The target is a bacterial DNA-binding transcriptional regulator of the MarR family.

Target sequence: MNSRKFFYDFGKALYHVDSFYDEFAKQSNVSSSLLWVLYALNDGNSHTQIEISNDWELPKTTVNTVIKDIQKEGYVELVPIKGKRREMSIVLTESGKAFADNVLSDLYRKEEEVFKLLSPKEQEIVMVLEKLARKLKEED

Starting nanobody, numbered sequentially along its chain: QLQLVESGGGLVQAGGSMRLSCAASGSIINYAFGWHRQAPGKQRELVAAIGNERAYYDDSVKGRFTISRDNTKNTVYLQMNSLKVEDTAVYYCARLVASGDDDDYWGQGTQVTVSS

Predicted starting complex, target first:
């Protein structure tokens, strides 16, 4: 296998995985952006908009719009960050957690089923992907 | 445009109490609000915040100040007890936003002066 074939096949595989998540969002009547923001927030922790944008490669304006929309619905609450005058952290409210669980529960179930089909070695793909992303973004 | 109007400030002796009010021109449901203060020569600082489910207090006011809200009156309150000279500042009400890049909605401020 050479680098041209490897990265060609890698790109196709990434788009196949991504297309599943896009179709899941569509069938769940949420935008892909909303799906990923809920996914990011449903880990039991608080997150800033900048963290969500950077961690999930979502545009800052997109994250801001989604957060404003779900705040209006009462799904998130803003938490002050000590020492910050303007930046706030974001946490799901009780109703926000219920909404996120309703959207994501079938996704988590599918992910668990697929995960069980992976060998321990195949599960290491996460570390390989993180290395590839880091190396591709580095200056020579 | 949301408008916020603070009231209730004035002169009080140390150890006294005062209640500030922040009247909003529209619904406050689901939004977070904060009371900030700015003492002469200092930067504006958040002293208390309230959302739907929780309140936050700066360490300098914890146990002495209580933030509350009345959604039916679209009003946020700051009850200040055991006031100290160091609490002397202009107090501002603001609707809090998640992004530092968005414009905050601020009131005009109300002066609180604590004399010894």
């Amino acid at each position: 296998m050479n680098s041209r074939k490897f990265f060609y096949d890698f790109g196709k595989a990434l788009y196949h995985v991504d297309s599943f998540y896009d179709e899941f969002a569509k069938q769940s009547n949420v935008s892909s952006s909303l799906l990923w923001v809920l996914y990011a927030l449903n880990d039991g922790n608080s997150h800033t908009q900048i963290e969500i944008s950077n961690d999930w490669e979502l545009p800052k304006t997109t994250v801001n719009t989604v957060i404003k929309d779900i705040q209006k619905e009462g799904y998130v609450e803003l938490v002050p960050i000590k020492g910050k005058r303007r930046e706030m952290s974001i946490v799901l409210t009780e109703s926000g957690k219920a909404f996120a669980d309703n959207v994501l529960s079938d996704l988590y179930r599918k992910e668990e089923e697929v995960f069980k089909l992976l060998s321990p070695k195949e599960q290491e793909i996460v570390m390989v992907l993180e290395k590839l992303a880091r190396k591709l973004k580095e200056e020579d | 445009q949301l408008q916020l109007v603070e009231s209730g400030g004035g002169l009080v002796q140390a150890g006294g109490s005062m209640r500030l009010s922040c009247a909003a021109s529209g619904s406050i449901i689901n939004y977070a609000f904060g009371w900030h203060r700015q003492a002469p020569g200092k930067q504006r600082e958040l002293v208390a915040a309230i959302g739907n489910e929780r309140a936050y207090y700066d360490d300098s006011v914890k146990g002495r100040f209580t933030i509350s809200r009345d959604n039916t009156k679209n009003t946020v309150y700051l009850q200040m007890n055991s006031l100290k000279v160091e609490d002397t500042a202009v107090y501002y009400c603001a609707r809090l936003v998640a992004s530092g890049d968005d414009d905050d909605y601020w009131g005009q401020g109300t002066q609180v002066t604590v004399s010894s």

All structures and changes in binding described here are computed predictions, not measurements.

Q: The binder's Asn30, in CDR1, hydrogen-bonds to the backbone of target Lys72 and rests against Gly74, while its Leu96, in CDR3, lies against target Met88. What do Asn30→His and Leu96→Ile do together?

A: Predicted binding is much weaker, so the starting design stays the running best. The nanobody cannot be placed reliably on the target, and neither mutation can be singled out.

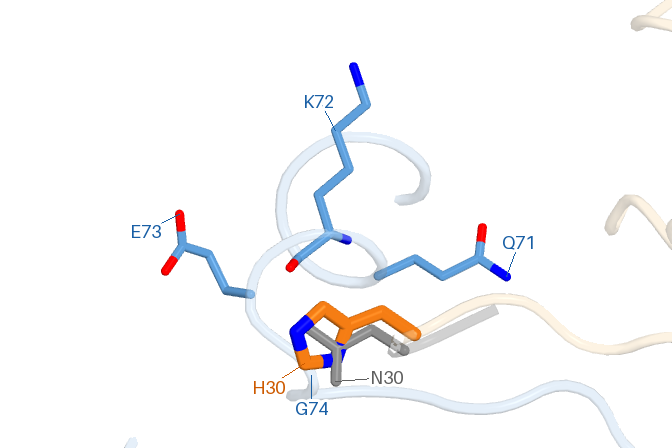
Asn30→His, with the old side chain in gray, the new one in orange and target residues Gln71 to Gly74 in blue. Only one of the repeated predictions is pictured each time, with dashes for its possible hydrogen bonds; only those that persist from model to model count as bonds in the text.

Q: What about Leu96→Arg alone, at that same contact with target Met88?

A: Predicted affinity is far lower. No dependable binding geometry emerges, but trading a hydrophobic contact for a charge seems costly in this version of CDR3.

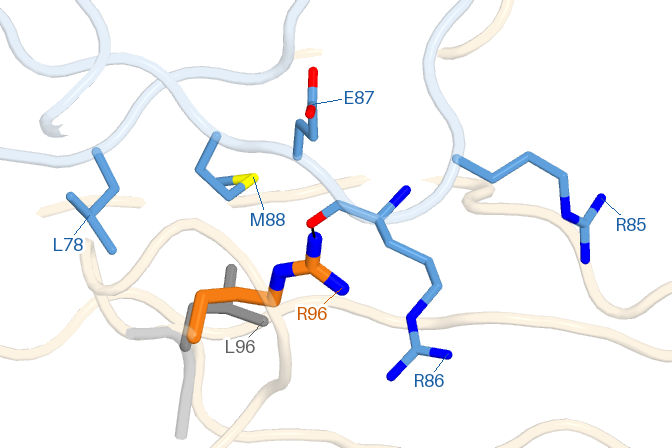
Leu96→Arg near target Arg85, Arg86 and Met88.

Q: In CDR3, Ser99 grazes target Gln49 and Asn64, and Asp101 grazes target Arg86. How do Ser99→Asn and Asp101→Gln fare alongside Asn30→Thr, at the contact with target Lys72?

A: They are predicted to destabilize the complex. The modelled placement is too uncertain to show why.

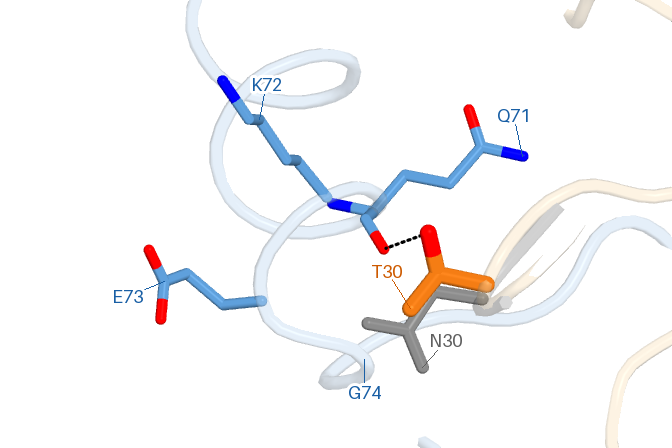
Asn30→Thr beside target Lys72 and Gly74.

Q: The binder's Tyr31, in CDR1, leans on target Gln71. What happens when Tyr31→Phe removes its hydroxyl?

A: Predicted binding is weaker. The new ring only brushes Gln71, suggesting that the hydroxyl helps seat tyrosine against this polar side chain.

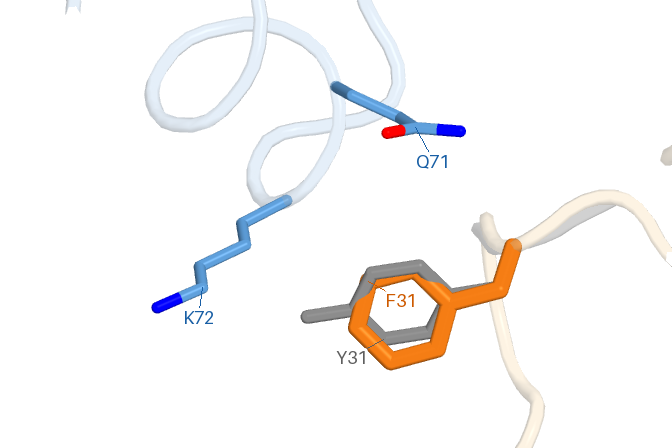
Tyr31→Phe with target Gln71 and Lys72.

Q: In CDR3, Asp102 hydrogen-bonds to target Asn64 and forms a salt bridge with Lys68. What follows from Asp102→Gln, plus Asn30→Gln beside target Lys72?

A: Predicted affinity drops sharply, and the model settles on no clear arrangement. Glutamine cannot keep a salt bridge, though the longer side chain at position 30 may matter too.

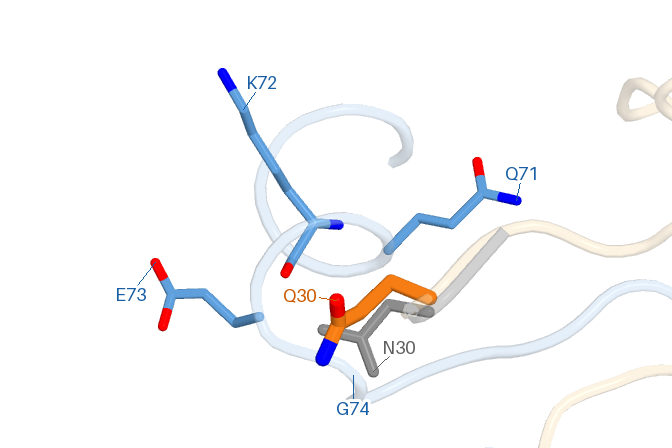
Asn30→Gln next to target Lys72 and Gly74.

Q: In CDR2, Arg54 makes a backbone hydrogen bond to target Glu77. How does Arg54→Ile do with Asn30→Ile, again at the contact with target Lys72?

A: The pair is predicted to destabilize the complex greatly. There is no trustworthy structure to inspect, although an isoleucine side chain cannot hydrogen-bond as asparagine can.

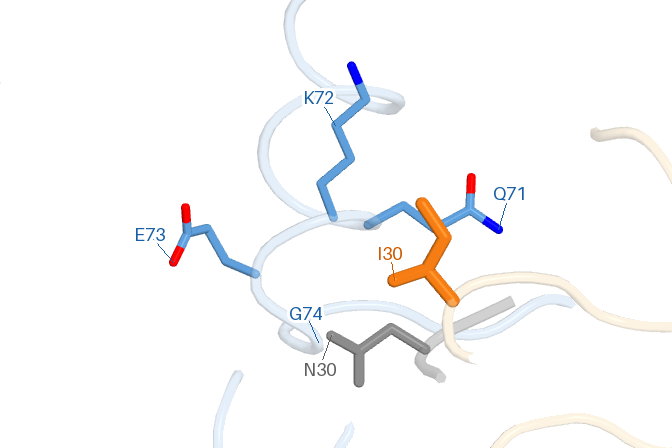
Asn30→Ile with target Gln71 to Gly74.

Q: The binder's Glu53, in CDR2, hydrogen-bonds with target Glu77 and Glu94 despite sharing their charge, and its Val97 skims target Leu78, Arg86 and Met88. What comes of Glu53→Arg and Val97→Leu, with Asn30→Thr by target Lys72?

A: Predicted binding is far weaker, with no reliable contacts to interpret. A positive charge might look attractive near those glutamates, but this combination cannot tell us its individual effect.

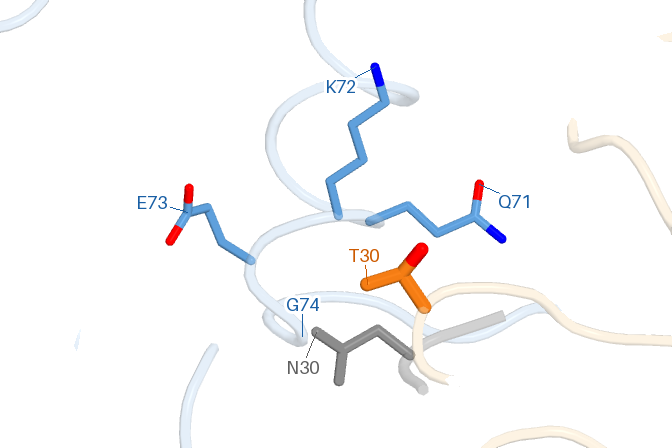
Asn30→Thr near target Lys72, Glu73 and Gly74.

Q: Tyr31→Lys changes the ring against target Gln71, Glu53→Val the residue against target Thr93, and Ser99→Thr a faint contact with target Gln49 and Asn64. How does this design compare?

A: Its predicted affinity is much lower. Its position on the target is unresolved, so the loss of the ring or of the glutamate is only a possible cause.

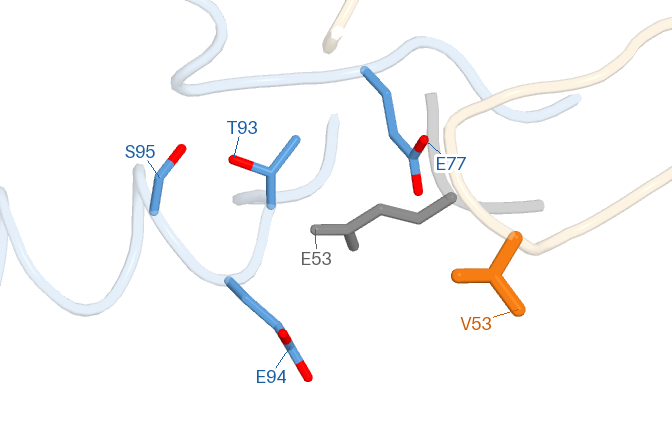
Glu53→Val with target Glu77, Thr93 and Glu94.

Q: In CDR2, Gly51 sits just within reach of target Glu77. What does Gly51→Tyr do?

A: It is predicted to destabilize the complex severely, leaving no convincing fit. The site may lack room for a ring, or the loop may need glycine's flexibility.

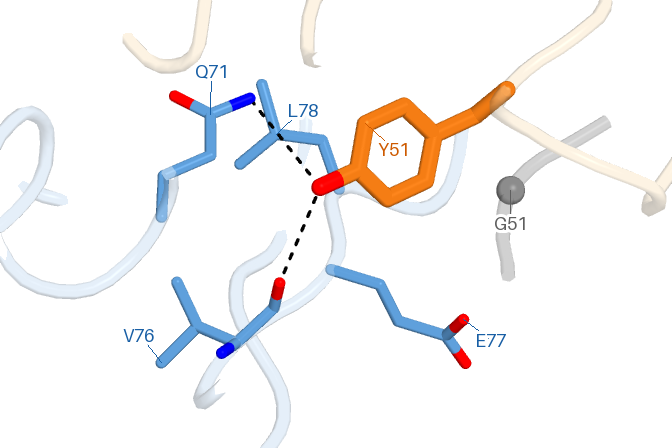
Gly51→Tyr beside target Val76, Glu77 and Leu78.

Q: Glu53→Asp shortens the side chain against target Thr93, Val97→Trp enlarges one skimming target Met88, and Asp102→Ala removes the partner of target Asn64 and Lys68. What is the net effect?

A: Predicted binding is weaker. The nanobody shifts, with its Trp97 against target Lys68, Gln71 and Lys72, while its Asp53 and Ala102 hold no lasting contact. The new packing apparently fails to repay the lost polar bonds.

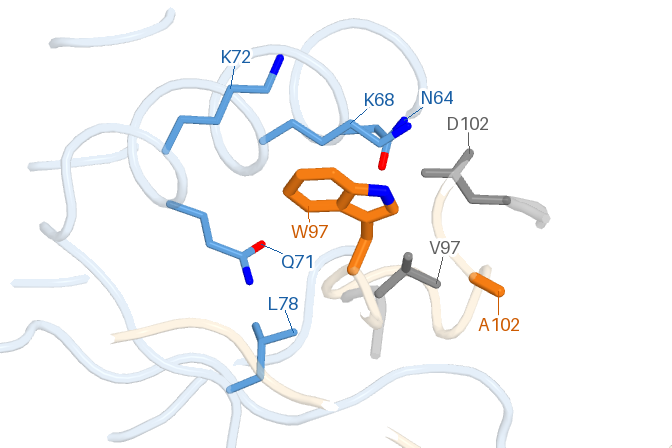
Val97→Trp and Asp102→Ala with target Asn64, Lys68, Gln71 and Lys72.

Q: Suppose Asp102→Tyr replaces that partner of target Asn64 and Lys68, and Ser99→Asn alters the light contact with target Gln49. What then?

A: Predicted affinity is lower, and the starting design is still the running best. The binder's Asn99 stays peripheral and its Tyr102 merely grazes target Arg86, so the lost salt bridge and hydrogen bond are the likelier cause.

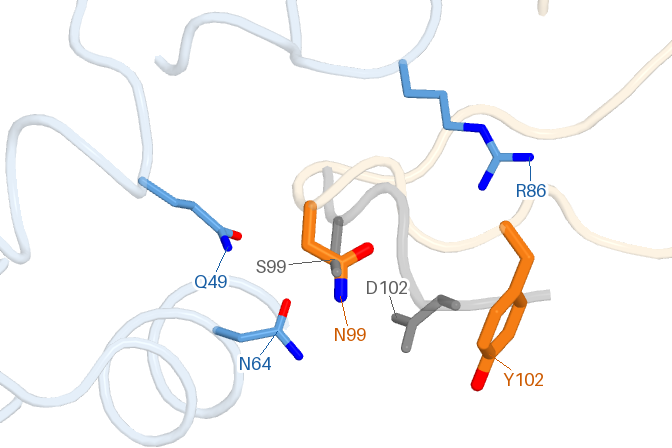
Asp102→Tyr and Ser99→Asn near target Gln49, Asn64 and Arg86, with the old binder overlaid on the new pose.

Q: In CDR2, Asn52 uses its backbone to hydrogen-bond to target Glu77. What does Asn52→Ile change?

A: Predicted binding is much stronger, and this becomes the running best. Ile52 keeps the backbone bond and nestles against target Gly74, Glu77 and Thr93. The binder's Glu53 and Arg54 also gain packing against target Glu94 and Val91, respectively. A compact hydrophobic side chain probably covers nonpolar surface that asparagine left unused.

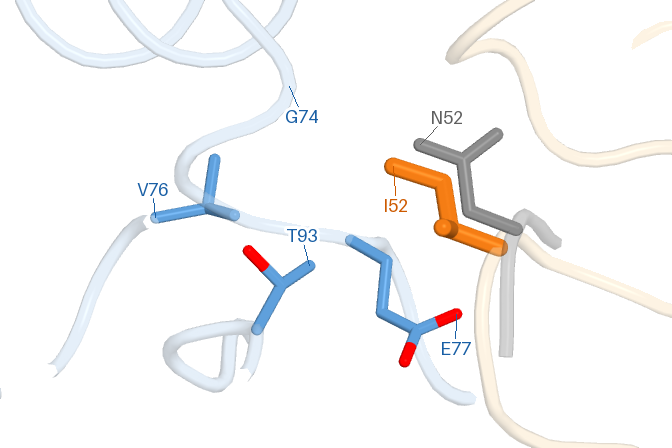
Asn52→Ile among target Gly74, Glu77 and Thr93.

Q: With Ile52 in place, what about Ala49→Lys, where the small CDR2 alanine meets target Pro80?

A: Predicted affinity is far lower. Lys49 reaches target Pro80 and Met88, and CDR3 gains salt bridges to target Lys68. However, the binder's Ile52 leaves target Thr93, its Glu53 loses the backbone bond to target Glu77, and its Asp59 parts from target Lys82. The long side chain may nudge the interface out of alignment.

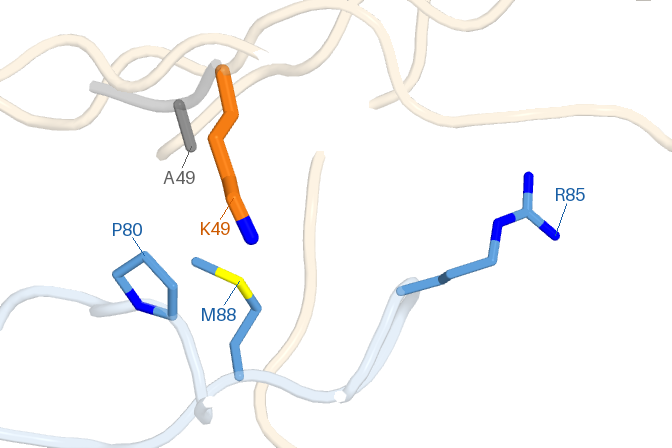
Ala49→Lys with target Pro80, Arg85 and Met88.

Q: In the running best, Ala32 of CDR1 lightly contacts target Gln71 and Leu78, and Gly100 of CDR3 hardly reaches target Arg86. How do Ala32→Thr and Gly100→Glu fare?

A: They are predicted to stabilize the complex, and both carry forward. Thr32 lies against target Leu78 and hydrogen-bonds to its backbone, while Glu100 forms a salt bridge with target Arg86. Either or both could account for the gain.

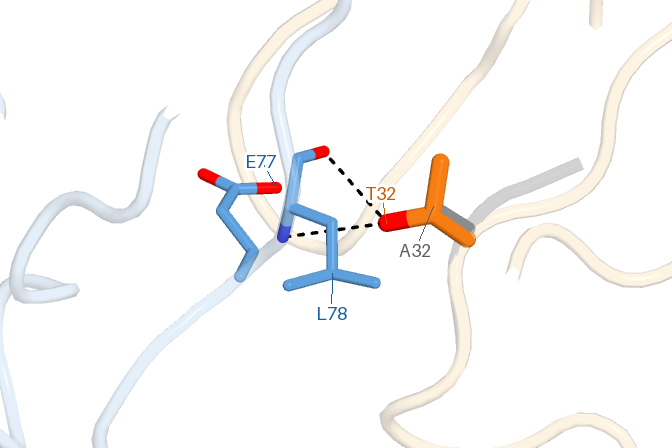
Ala32→Thr beside target Glu77 and Leu78.

Q: The binder's Ile52 touches target Gly74, Glu77 and Thr93, its Tyr56 covers target Pro80, and its Ala98 meets target Leu78. What happens with Ile52→Tyr, Tyr56→Lys and Ala98→Val?

A: Predicted binding is much weaker, so none is kept. Tyr52 retains only its backbone bond, and Lys56 contacts target Val79 instead of Pro80. These losses plausibly outweigh Val98's wider reach, to target Gln49, Ile67 and Leu78.

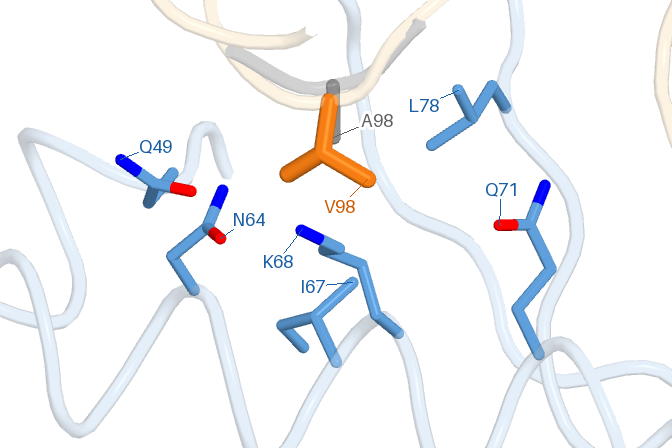
Ala98→Val with target Gln49, Ile67 and Leu78.

Q: In CDR3, Leu96 rests on target Met88, Val97 skims target Leu78 and Met88, and Ser99 grazes target Gln49 and Asn64. What do Leu96→Arg, Val97→Gly and Ser99→Asp do together?

A: Predicted affinity is higher, making this the running best. Arg96 hydrogen-bonds to the backbone of target Arg85 and lies along Arg86 despite their like charges. The backbones of Gly97 and Asp99 bond to that same Arg86, and Asp99 adds a hydrogen bond to target Gln49 and a salt bridge to Lys60. The binder's Asp101 also pairs with Lys60, and its Ala98 bonds backbone to backbone with target Met88.

Leu96→Arg alone greatly weakened predicted binding in the starting design, so context matters. Perhaps glycine lets the loop bend to accommodate arginine, though Asp99 or the mutations already kept could be responsible.

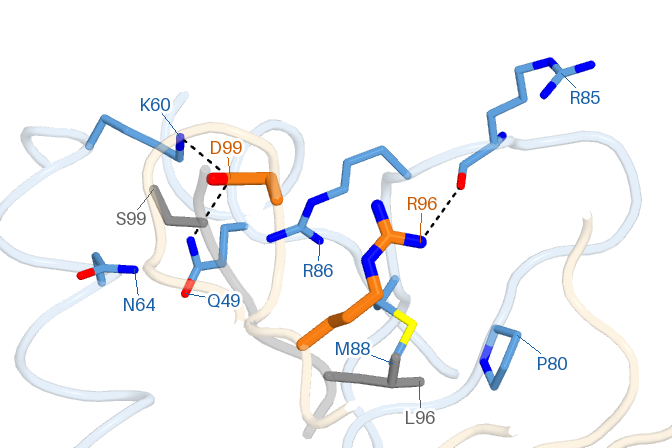
Leu96→Arg and Ser99→Asp with target Gln49, Lys60, Arg85 and Arg86.

Q: The binder's Ala98 now sits against target Gln49 and Leu78, and its Asp101 pairs with target Lys60. What do Ala98→Tyr and Asp101→Gly bring?

A: They are predicted to destabilize the complex and are dropped. Tyr98 keeps target Gln49 and the Met88 backbone bond but loses Leu78, while Gly101 makes no stable contact. The binder's Gly97 also lets go of target Arg86. Gains elsewhere, including a salt bridge from Asp103 to target Lys68, seem not to compensate.

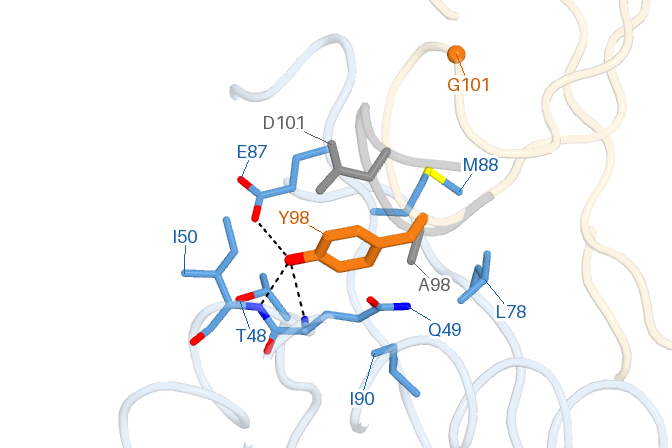
Ala98→Tyr and Asp101→Gly with target Gln49, Leu78 and Met88.

Q: The binder's Glu53 still lies against target Thr93 and Glu94, bonding to the latter's backbone amid negative charges. How does Glu53→Trp fare?

A: Predicted binding is weaker. Trp53 only brushes target Glu77, and neighbouring Ile52 loses its packing. Glutamate's fit appears to be worth more than any repulsion relieved by this bulky replacement.

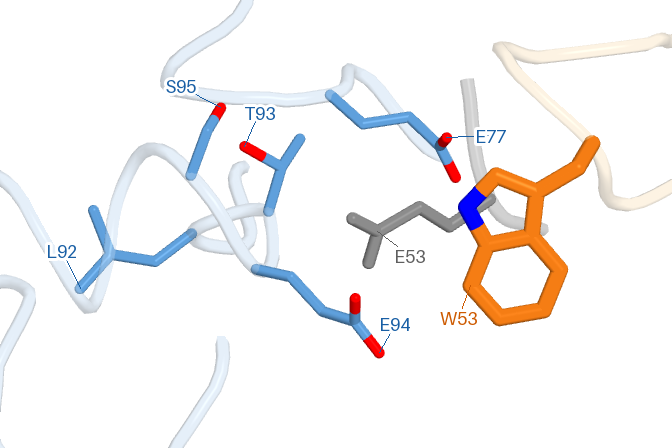
Glu53→Trp near target Glu77, Thr93 and Glu94.

The best design overall carries Ala32→Thr, Asn52→Ile, Leu96→Arg, Val97→Gly, Ser99→Asp and Gly100→Glu. Its predicted binding is much stronger than the starting design's, and its interface is modelled with confidence.

Final sequence: QLQLVESGGGLVQAGGSMRLSCAASGSIINYTFGWHRQAPGKQRELVAAIGIERAYYDDSVKGRFTISRDNTKNTVYLQMNSLKVEDTAVYYCARRGADEDDDDYWGQGTQVTVSS

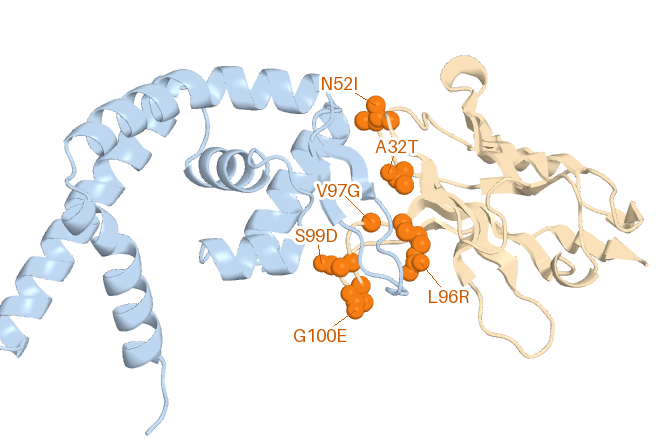
The final complex, with the target in pale blue, the binder in pale orange and side chains that differ from the start as orange spheres.

What does this target want from a binder? Around the target strand holding Glu77 and Leu78, the predictions favor backbone hydrogen bonds and close packing. The clearest gain is a compact hydrophobic isoleucine at binder position 52, next to a retained Glu53. The binder's small, polar Thr32 also fits here, though it was never tested alone. Its Asn30 and Tyr31 hold target Lys72 and Gln71, while its Leu46, Ala49 and Tyr56 give target Pro80 a nonpolar surface.

In CDR3, the predictions favor acidic side chains facing the target's positive charges: Asp99 and Asp101 for target Lys60, Asp102 for target Lys68, and Asp104 for target Arg86, whose earlier salt bridge with binder Glu100 is not among the final contacts. The binder's Arg96, Gly97 and Asp99 are supported only as a group, with a small Ala98 among them.

The predictions argue against large side chains at binder positions 49 and 51, tryptophan at 53, and removing Tyr31's hydroxyl. Every design that replaced Asn30 or Asp102 also had weaker predicted binding, though always alongside other mutations, so keeping both is the cautious choice.